The target is 26S proteasome non-ATPase regulatory subunit 3 from Mesangiospermae.

Target sequence: MTQDVEMKEQPAPSNSVPSSSPSTLHHLKEIASLIETGAYDREARRILRAIRLTMALRRKLKASVLSSFLSFALTPGSEAFTRLSSYLPKEDENEMEVDTATSTAQPPAKHSLPELEIYCYLLVLIFLIDQKKYDEAKACSSASIARLKNLNRRTLDVLAARLYLYYSLCYELTGTLSEIRSNLLALHRIATLRHDELGQETLLNLLLRNYLHYNLYDQAEKLRSKAPRFEAHSNQQVSHGLLLSFSLNCKFHS

Starting minibinder sequence: SEEMEEQLRKFLRIVFEDLAENPGDLYFAFQMLPEEVQEMIIRVLRKDPELREQFREIVKAYPENAENPVIARIIREVFGGLEELLRQ

Co-folded model of the target and the binder:
Amino acid sequence: MTQDVEMKEQPAPSNSVPSSSPSTLHHLKEIASLIETGAYDREARRILRAIRLTMALRRKLKASVLSSFLSFALTPGSEAFTRLSSYLPKEDENEMEVDTATSTAQPPAKHSLPELEIYCYLLVLIFLIDQKKYDEAKACSSASIARLKNLNRRTLDVLAARLYLYYSLCYELTGTLSEIRSNLLALHRIATLRHDELGQETLLNLLLRNYLHYNLYDQAEKLRSKAPRFEAHSNQQVSHGLLLSFSLNCKFHS
Amino acid sequence: SEEMEEQLRKFLRIVFEDLAENPGDLYFAFQMLPEEVQEMIIRVLRKDPELREQFREIVKAYPENAENPVIARIIREVFGGLEELLRQ
């Protein structure tokens, strides 16, 4: 007996029915709306929530989903669209996921918004890292950093901090971490001048990791001793910094 | 020292609570930790069942973490190996 969906016509159907779950693409479009409203209202916490929701979707990301999302989120023919699409397999457009919900409370489709553009860089970057395409991931991360330098919007700070993390990770995974030290120093200086506390904390941790990776303990301690204290940040990205600081303490006290 | 281990226990609780939302970042956080820190982590996890369970759940959610040599060592010395960790 084949299952008949019509036998489940109840006046108040449960949204917990797994067979009708929204696609990953639908969830990404909802995240895009959250980023758009966060950008318009200058509310960084909405963009931080968008990143958290993205991490929950991370293992479900596929090239077809990403290709469809890029077409939704970016202006066709734009530099970002062309560059990011080039990192995805060009299997064919027949496998693009289609949002089955046509009239639900859909987020409004938007053209090129800088926060959404940078989000697309992050999304493709995470995908490349998870596919172990580290050379492409290095290129994508470097391009995202270059793009960020041309933008001066405080709502990007949350996205930028996450991009810095994966930028350093890509170079570490390919054994070329020393190549970015001078750029990390420059980015940290820029974040300091702009009073970007999240970026400063993130880049400090990445610089400490870079120095410790090469056993440059004196340089790591000099950097740490001169860094501002980042008290009472509601930043949930402190785990790496705590371990690095503890490691440095053990080196000098043990 | 016991004071250093208690400080580390508190740090690990914060670290594991953060990483529960993105378990793949454990790989990055545990990359290239000094030997002394690795040994302290092992001792702390052996003594603290709640931290042990948090660590297990992070690895179960993203088993590729075991490709990190530091994490692999912790899995081996605290749980007896990746298969033992996943079984429990």
């Amino acid at each position: 007996m084949t299952q008949d969906v019509e036998m489940k016509e109840q006046p108040a159907p449960s949204n917990s029915v797994p067979s009708s779950s929204p696609s990953t693409l639908h969830h990404l479009k909802e995240i895009a709306s959250l980023i758009e409203t966060g950008a318009y209202d200058r509310e960084a916490r909405r963009i931080l929530r968008a990143i958290r929701l993205t991490m929950a979707l991370r293992r479900k990301l596929k090239a077809s989903v990403l290709s469809s999302f890029l077409s939704f989120a970016l202006t066709p023919g734009s530099e970002a669209f062309t560059r990011l699409s080039s990192y995805l397999p060009k299997e064919d457009e027949n496998e693009m996921e289609v949002d089955t919900a046509t009239s639900t409370a859909q987020p409004p489709a938007k053209h090129s918004l800088p926060e959404l553009e940078i989000y697309c860089y992050l999304l493709v970057l995470i995908f490349l890292i998870d596919q172990k395409k580290y050379d492409e991931a290095k290129a994508c991360s470097s391009a995202s950093i270059a793009r960020l330098k041309n933008l001066n919007r405080r709502t990007l700070d949350v996205l930028a901090a996450r991009l810095y993390l994966y930028y350093s990770l890509c170079y570490e995974l390919t054994g070329t971490l020393s190549e970015i030290r001078s750029n990390l120093l420059a980015l940290h200086r820029i974040a300091t001048l702009r009073h970007d506390e999240l970026g400063q904390e993130t880049l400090l941790n990445l610089l400490l990791r870079n120095y410790l990776h090469y056993n440059l303990y004196d340089q790591a301690e000099k950097l740490r001793s001169k860094a501002p204290r980042f008290e009472a940040h509601s930043n949930q990205q402190v785990s790496h910094g705590l371990l690095l600081s503890f490691s440095l303490n053990c080196k000098f006290h043990s | 020292s016991e004071e250093m281990e208690e400080q580390l226990r508190k740090f690990l609780r914060i670290v594991f609570e953060d990483l529960a939302e993105n378990p793949g970042d454990l790989y990055f956080a545990f990359q290239m930790l000094p030997e002394e820190v690795q040994e302290m982590i092992i001792r702390v996890l052996r003594k603290d069942p709640e931290l042990r369970e948090q660590f297990r759940e992070i690895v179960k959610a993203y088993p590729e973490n075991a490709e990190n040599p530091v994490i692999a060592r912790i899995i081996r010395e605290v749980f007896g190996g990746l298969e033992e960790l996943l079984r429990q």

Every structure and outcome described here is computed, and none comes from a binding measurement.

The first step swaps Leu33→Ile in a binder loop, where the leucine only grazes target Ser247. The variant comes out behind in the prediction, so the starting design remains the template, the best design so far. No reliable bound pose emerges, and the leucine's faint contact does not explain the loss.

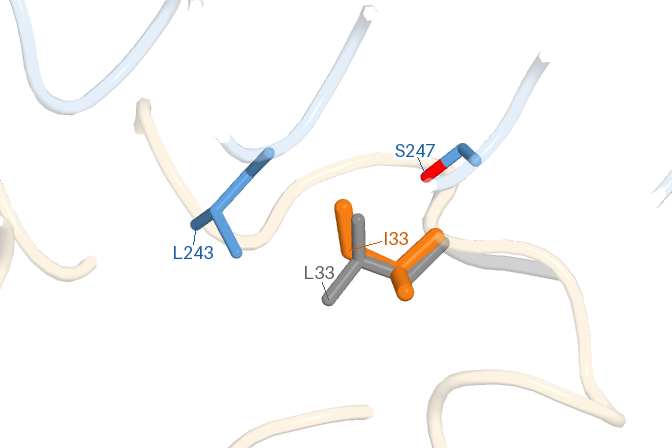
Leu33→Ile is overlaid on the earlier pose, with the old side chain in gray, the new one in orange, and target Leu243 and Ser247 in blue. The close-ups each come from a single predicted structure, whose polar contacts are dashed; the text follows the consensus of the predictions, so the two can differ.

Val37→Ala shortens a side chain in binder helix 3 that rests against target Phe246, Ser247 and Cys250. Predicted affinity is essentially unchanged, and the swap is not kept. Alanine retains only the Phe246 contact, while binder Met32 picks up target Arg209. The valine's additional contacts appear dispensable.

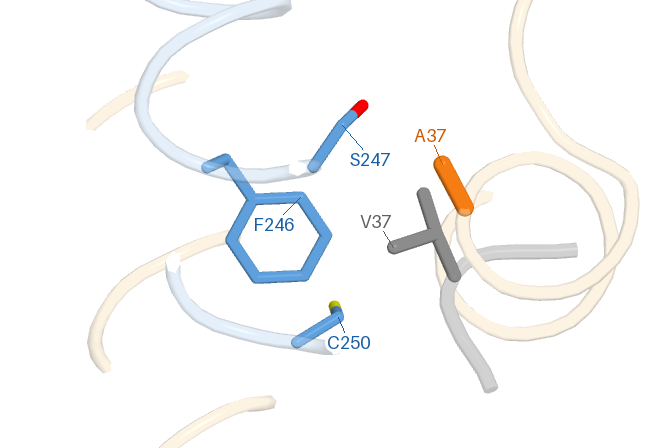
Val37→Ala is shown with target Phe246, Ser247 and Cys250.

The next step pairs Val15→Tyr in helix 1 with Phe28→Ala in helix 2. The valine touches target Ser239 and Leu243. The phenylalanine sits among target Leu165, Leu169, Leu206, Arg209 and His240, with a backbone hydrogen bond to Arg209. The calculation disfavors the pair, which is dropped. The variant cannot be placed with confidence. Removing an aromatic ring from a leucine-rich site is a plausible cause, although crowding by the tyrosine could also contribute.

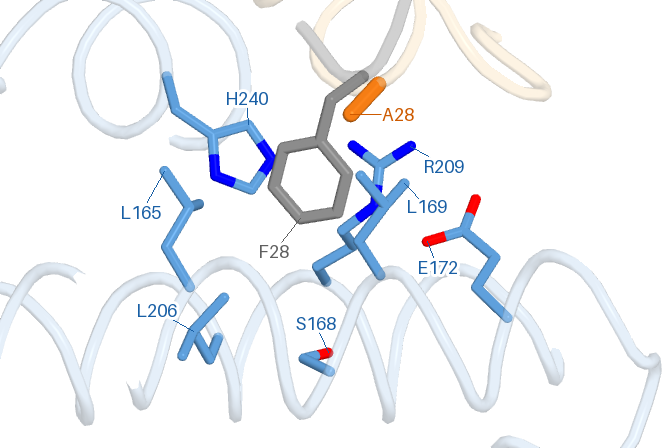
Phe28→Ala is overlaid on the earlier pose among target Leu165, Leu169, Leu206, Arg209 and His240.

Met32→Lys alters a binder loop residue lying against target His213. This variant is predicted to bind more tightly and becomes the template. Lysine preserves the His213 contact. Its long chain and charged tip may suit a polar neighbor better than methionine does, but the contacts alone do not account for the gain.

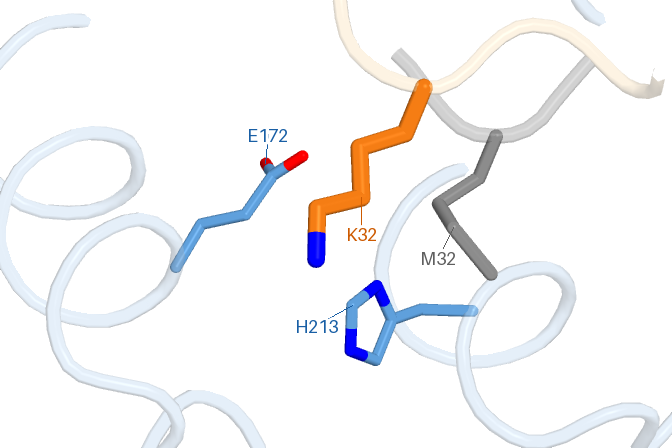
Met32→Lys is shown beside target Glu172 and His213.

In helix 2, Asp25→Ser replaces a residue that forms a salt bridge with target Arg162. Predicted affinity decreases, and the template keeps Asp25. The serine variant has no dependable pose. A short, neutral side chain cannot supply the charge that pairs with arginine, which probably explains the loss.

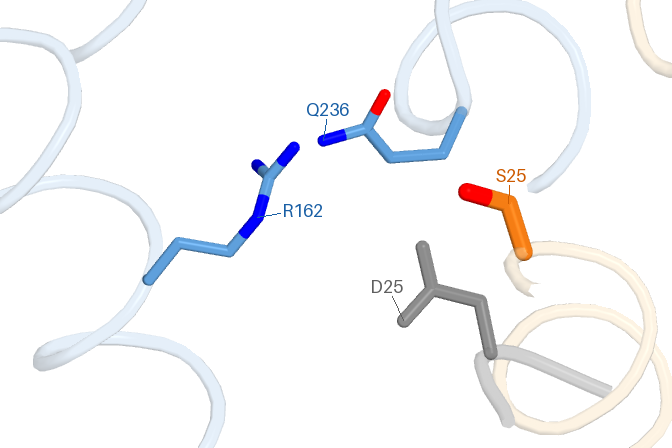
Asp25→Ser is shown with target Arg162 and Gln236.

Lys32→Asn and Val37→Tyr are then made together. The lysine contacts target His213, and the valine meets target Phe246, Ser247 and Cys250. The result is a far poorer predicted binder and is discarded. Its position on the target is uncertain. Tyrosine may be too bulky for a site that accepts valine or alanine, and asparagine may lack lysine's reach, but the two effects cannot be separated.

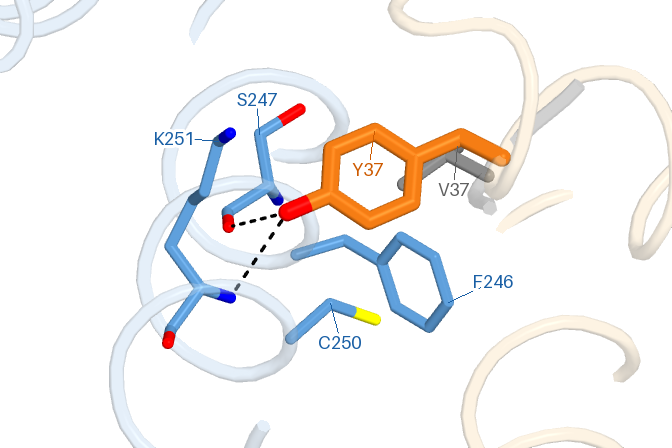
Val37→Tyr is shown with target Phe246, Ser247, Cys250 and Lys251.

Phe11→Asn exchanges a helix 1 ring that lies on target Leu242 and Phe246 for a small amide. The prediction puts the variant about level with the template, which retains Phe11. Asparagine only brushes those two residues, while binder Met4 gains a contact with target His253. Despite its hydrophobic partners, the ring does not seem essential.

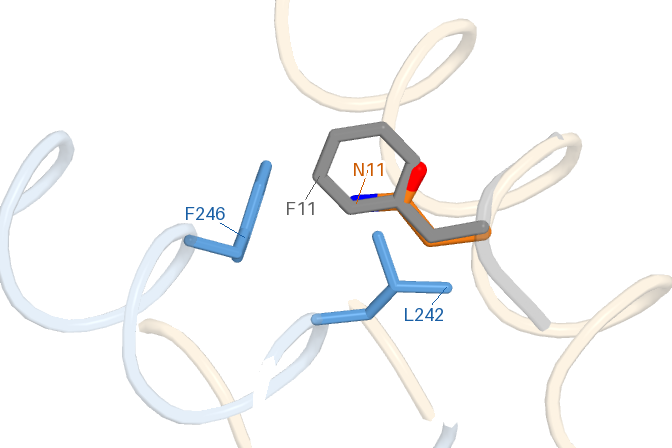
Phe11→Asn is shown beside target Leu242 and Phe246.

Gly24→Glu adds a side chain at a helix 2 position with no consistent target contact. The calculation favors the swap, and it is carried forward. The glutamate lies against target Met55. Elsewhere, binder Leu19 gains target Ser239, and binder Tyr62 loses its packing against target Arg59. The benefit may come from glutamate's methylene groups covering surface that glycine cannot reach, or from a steadier helix.

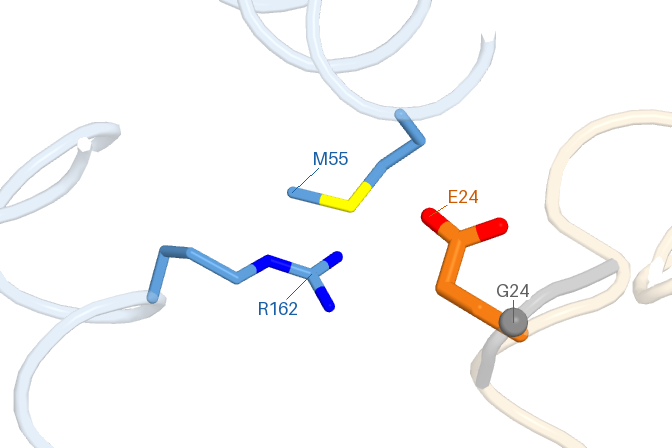
Gly24→Glu is shown with target Met55 and Arg162.

The following step combines Tyr27→Asn in helix 2 with Tyr62→Gly in a loop. Tyr27 leans on target Leu169, whereas Tyr62 only skims target Arg58. The pair comes out ahead in the prediction, and both swaps enter the template. Asn27 has no lasting target contact, and Gly62 just reaches target Arg59. Binder Phe28 gains packing against target Arg209 and His240 while leaving target Tyr166. Binder Asp18 meets target Asn235, and binder Gln31 loses its packing and backbone hydrogen bond with target Arg209. Removing the rings may let neighboring residues settle better, though neither swap can be credited alone.

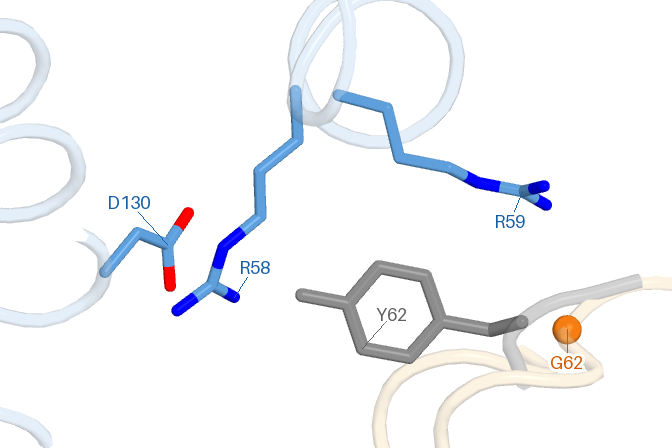
Tyr62→Gly is shown near target Arg58, Arg59 and Asp130.

Met4→Asn is next paired with Gly62→Lys. The methionine in helix 1 spans target Phe246, Asn249, Cys250 and His253, while the glycine lightly touches target Arg59. Predicted affinity decreases sharply, and neither swap is kept. Asn4 holds only target Phe246, and Lys62 finds no steady partner. Binder Glu64 loses its salt bridge to target Arg59, and binder Val37 loses target Cys250. New contacts from binder Glu24 and Asp25 to target Arg58, and from Asp25 to target Tyr166, do not compensate. Reduced packing at position 4 and a positive charge near target arginines are both possible causes.

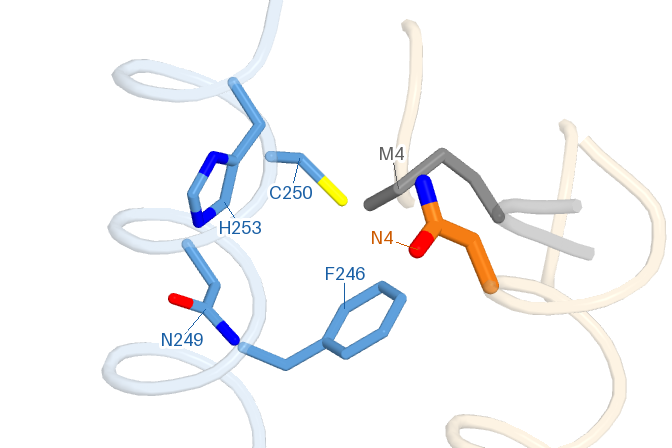
Met4→Asn is shown with target Phe246, Asn249, Cys250 and His253.

Met4→Tyr changes only the methionine that spans target Phe246, Asn249, Cys250 and His253. The variant is predicted to bind more weakly, so Met4 stays. Like asparagine, tyrosine contacts only Phe246. Since a small amide and a large ring lose the same partners, methionine's flexible shape probably matters more than size alone.

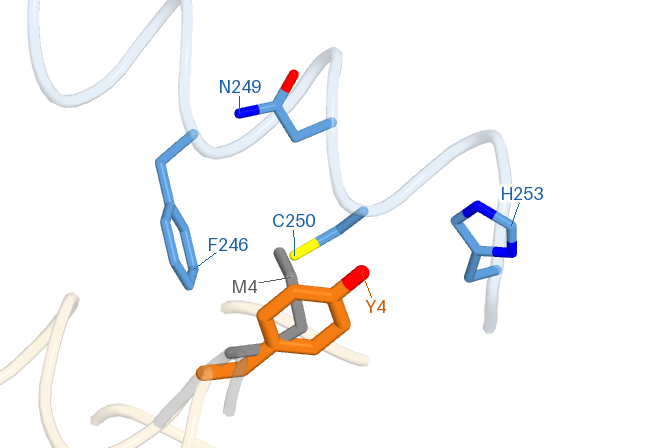
Met4→Tyr is shown beside target Phe246, Asn249, Cys250 and His253.

Phe11→Ile is combined with Asp48→Ser. The phenylalanine rests on target Leu242 and Phe246, and the loop aspartate has no regular target partner. The calculation shows no clear preference, and the template stands. Isoleucine keeps both hydrophobic contacts, Ser48 stays unengaged, and binder Asp18 gains target Ser239. Together with the asparagine result, this suggests that position 11 is tolerant.

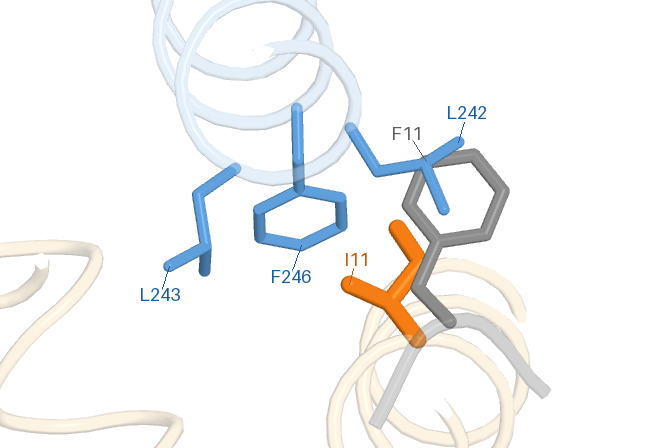
Phe11→Ile is shown with target Leu242, Leu243 and Phe246.

Ile14→Ala trims a helix 1 side chain that touches target Leu242. Predicted binding stays about the same, and the swap is not adopted. Alanine makes only a glancing contact with Leu242. Binder Ala29 gains target Ser239, while binder Asp18 loses target Asn235. The isoleucine's packing seems to contribute little on balance.

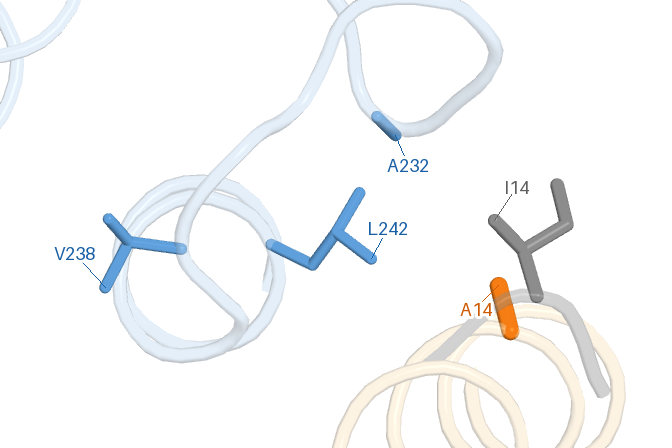
Ile14→Ala is shown near target Ala232, Val238 and Leu242.

Gln31→Phe replaces a binder loop residue in light contact with target Glu172, Leu173 and Arg209. The variant comes out neither ahead nor behind in the prediction, so Gln31 remains. The ring sits more fully against Glu172 and Leu173, but binder Val37 loses target Cys250. The added packing may be offset by that loss, or by the cost of covering a carboxylate with a nonpolar group.

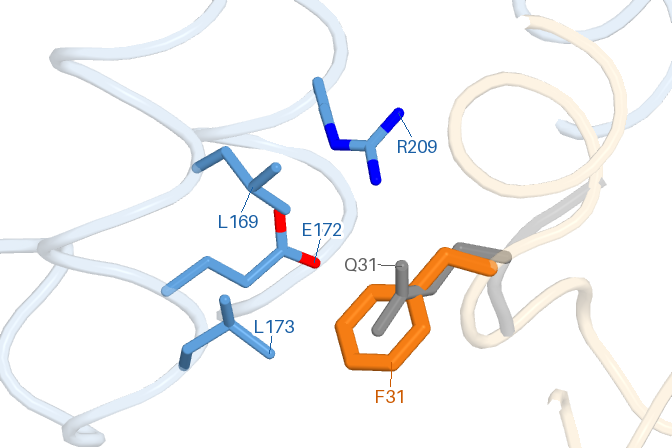
Gln31→Phe is shown with target Leu169, Glu172, Leu173 and Arg209.

Leu8→Ala in helix 1 accompanies Ala29→Leu in helix 2. Leu8 contacts target Phe246, and Ala29 scarcely reaches target His240 and Leu243. Predicted affinity increases, and both swaps are kept. Ala8 still meets Phe246, while Leu29 now rests against His240. Target Leu243 gains binder Phe11 and Leu33 as partners and loses binder Val15. Shifting bulk between the helices may improve their fit, although the share of each swap is unknown.

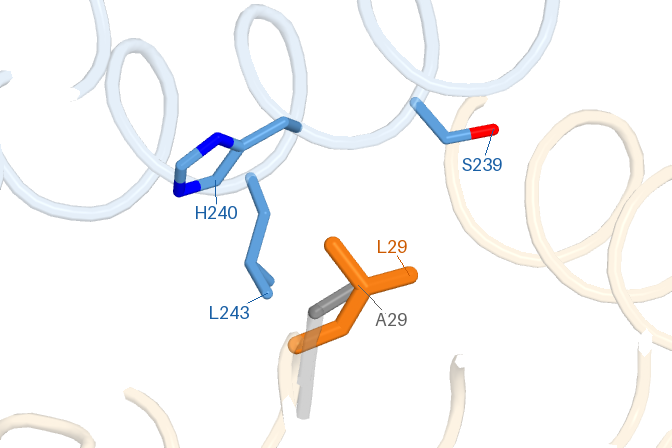
Ala29→Leu is shown beside target Ser239, His240 and Leu243.

The best design overall carries Leu8→Ala, Gly24→Glu, Tyr27→Asn, Ala29→Leu, Met32→Lys and Tyr62→Gly. It is a far better predicted binder than the starting design, and its interface is modelled with confidence.

Final sequence: SEEMEEQARKFLRIVFEDLAENPEDLNFLFQKLPEEVQEMIIRVLRKDPELREQFREIVKAGPENAENPVIARIIREVFGGLEELLRQ

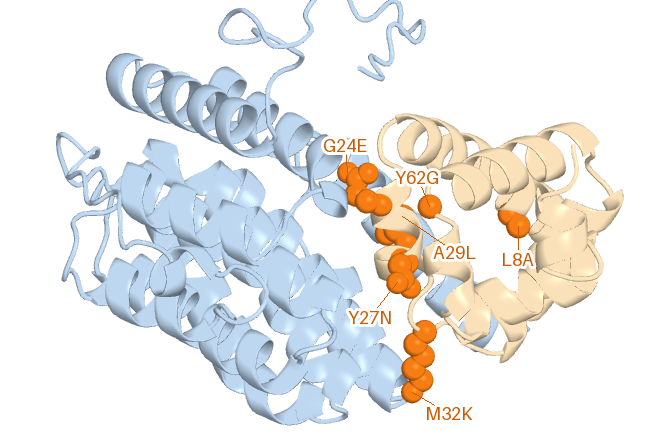
The whole final complex shows the target in pale blue and the binder in pale orange, with side chains that differ from the start as orange spheres.

The predictions favor a binder that covers two largely hydrophobic areas of this target. Around target Leu242, Leu243, Phe246 and Cys250, they prefer a flexible methionine at binder position 4 and accept a compact valine or alanine at 37, while positions 11 and 14 tolerate smaller residues. Around target Leu165, Leu169 and His240, the favored design places an aromatic Phe28, with Leu29 beside it, though the evidence for both comes from paired swaps.

Around these areas, the predictions favor binder Asp25 opposite target Arg162, Glu24 against target Met55, and Lys32 at target His213, whose backbone it hydrogen-bonds in the final model. Binder Glu21, Glu36, Glu64 and Glu67 form modelled salt bridges with target Arg52, Lys251, Arg59 and Lys132, respectively, but no swap tests them.

The calculation disfavors serine at binder position 25, tyrosine at 4 and isoleucine at 33. It also disfavors Tyr15 with Ala28 and, more strongly, Asn32 with Tyr37 or Asn4 with Lys62. Extra bulk alone, as with phenylalanine at 31, need not bring any predicted gain.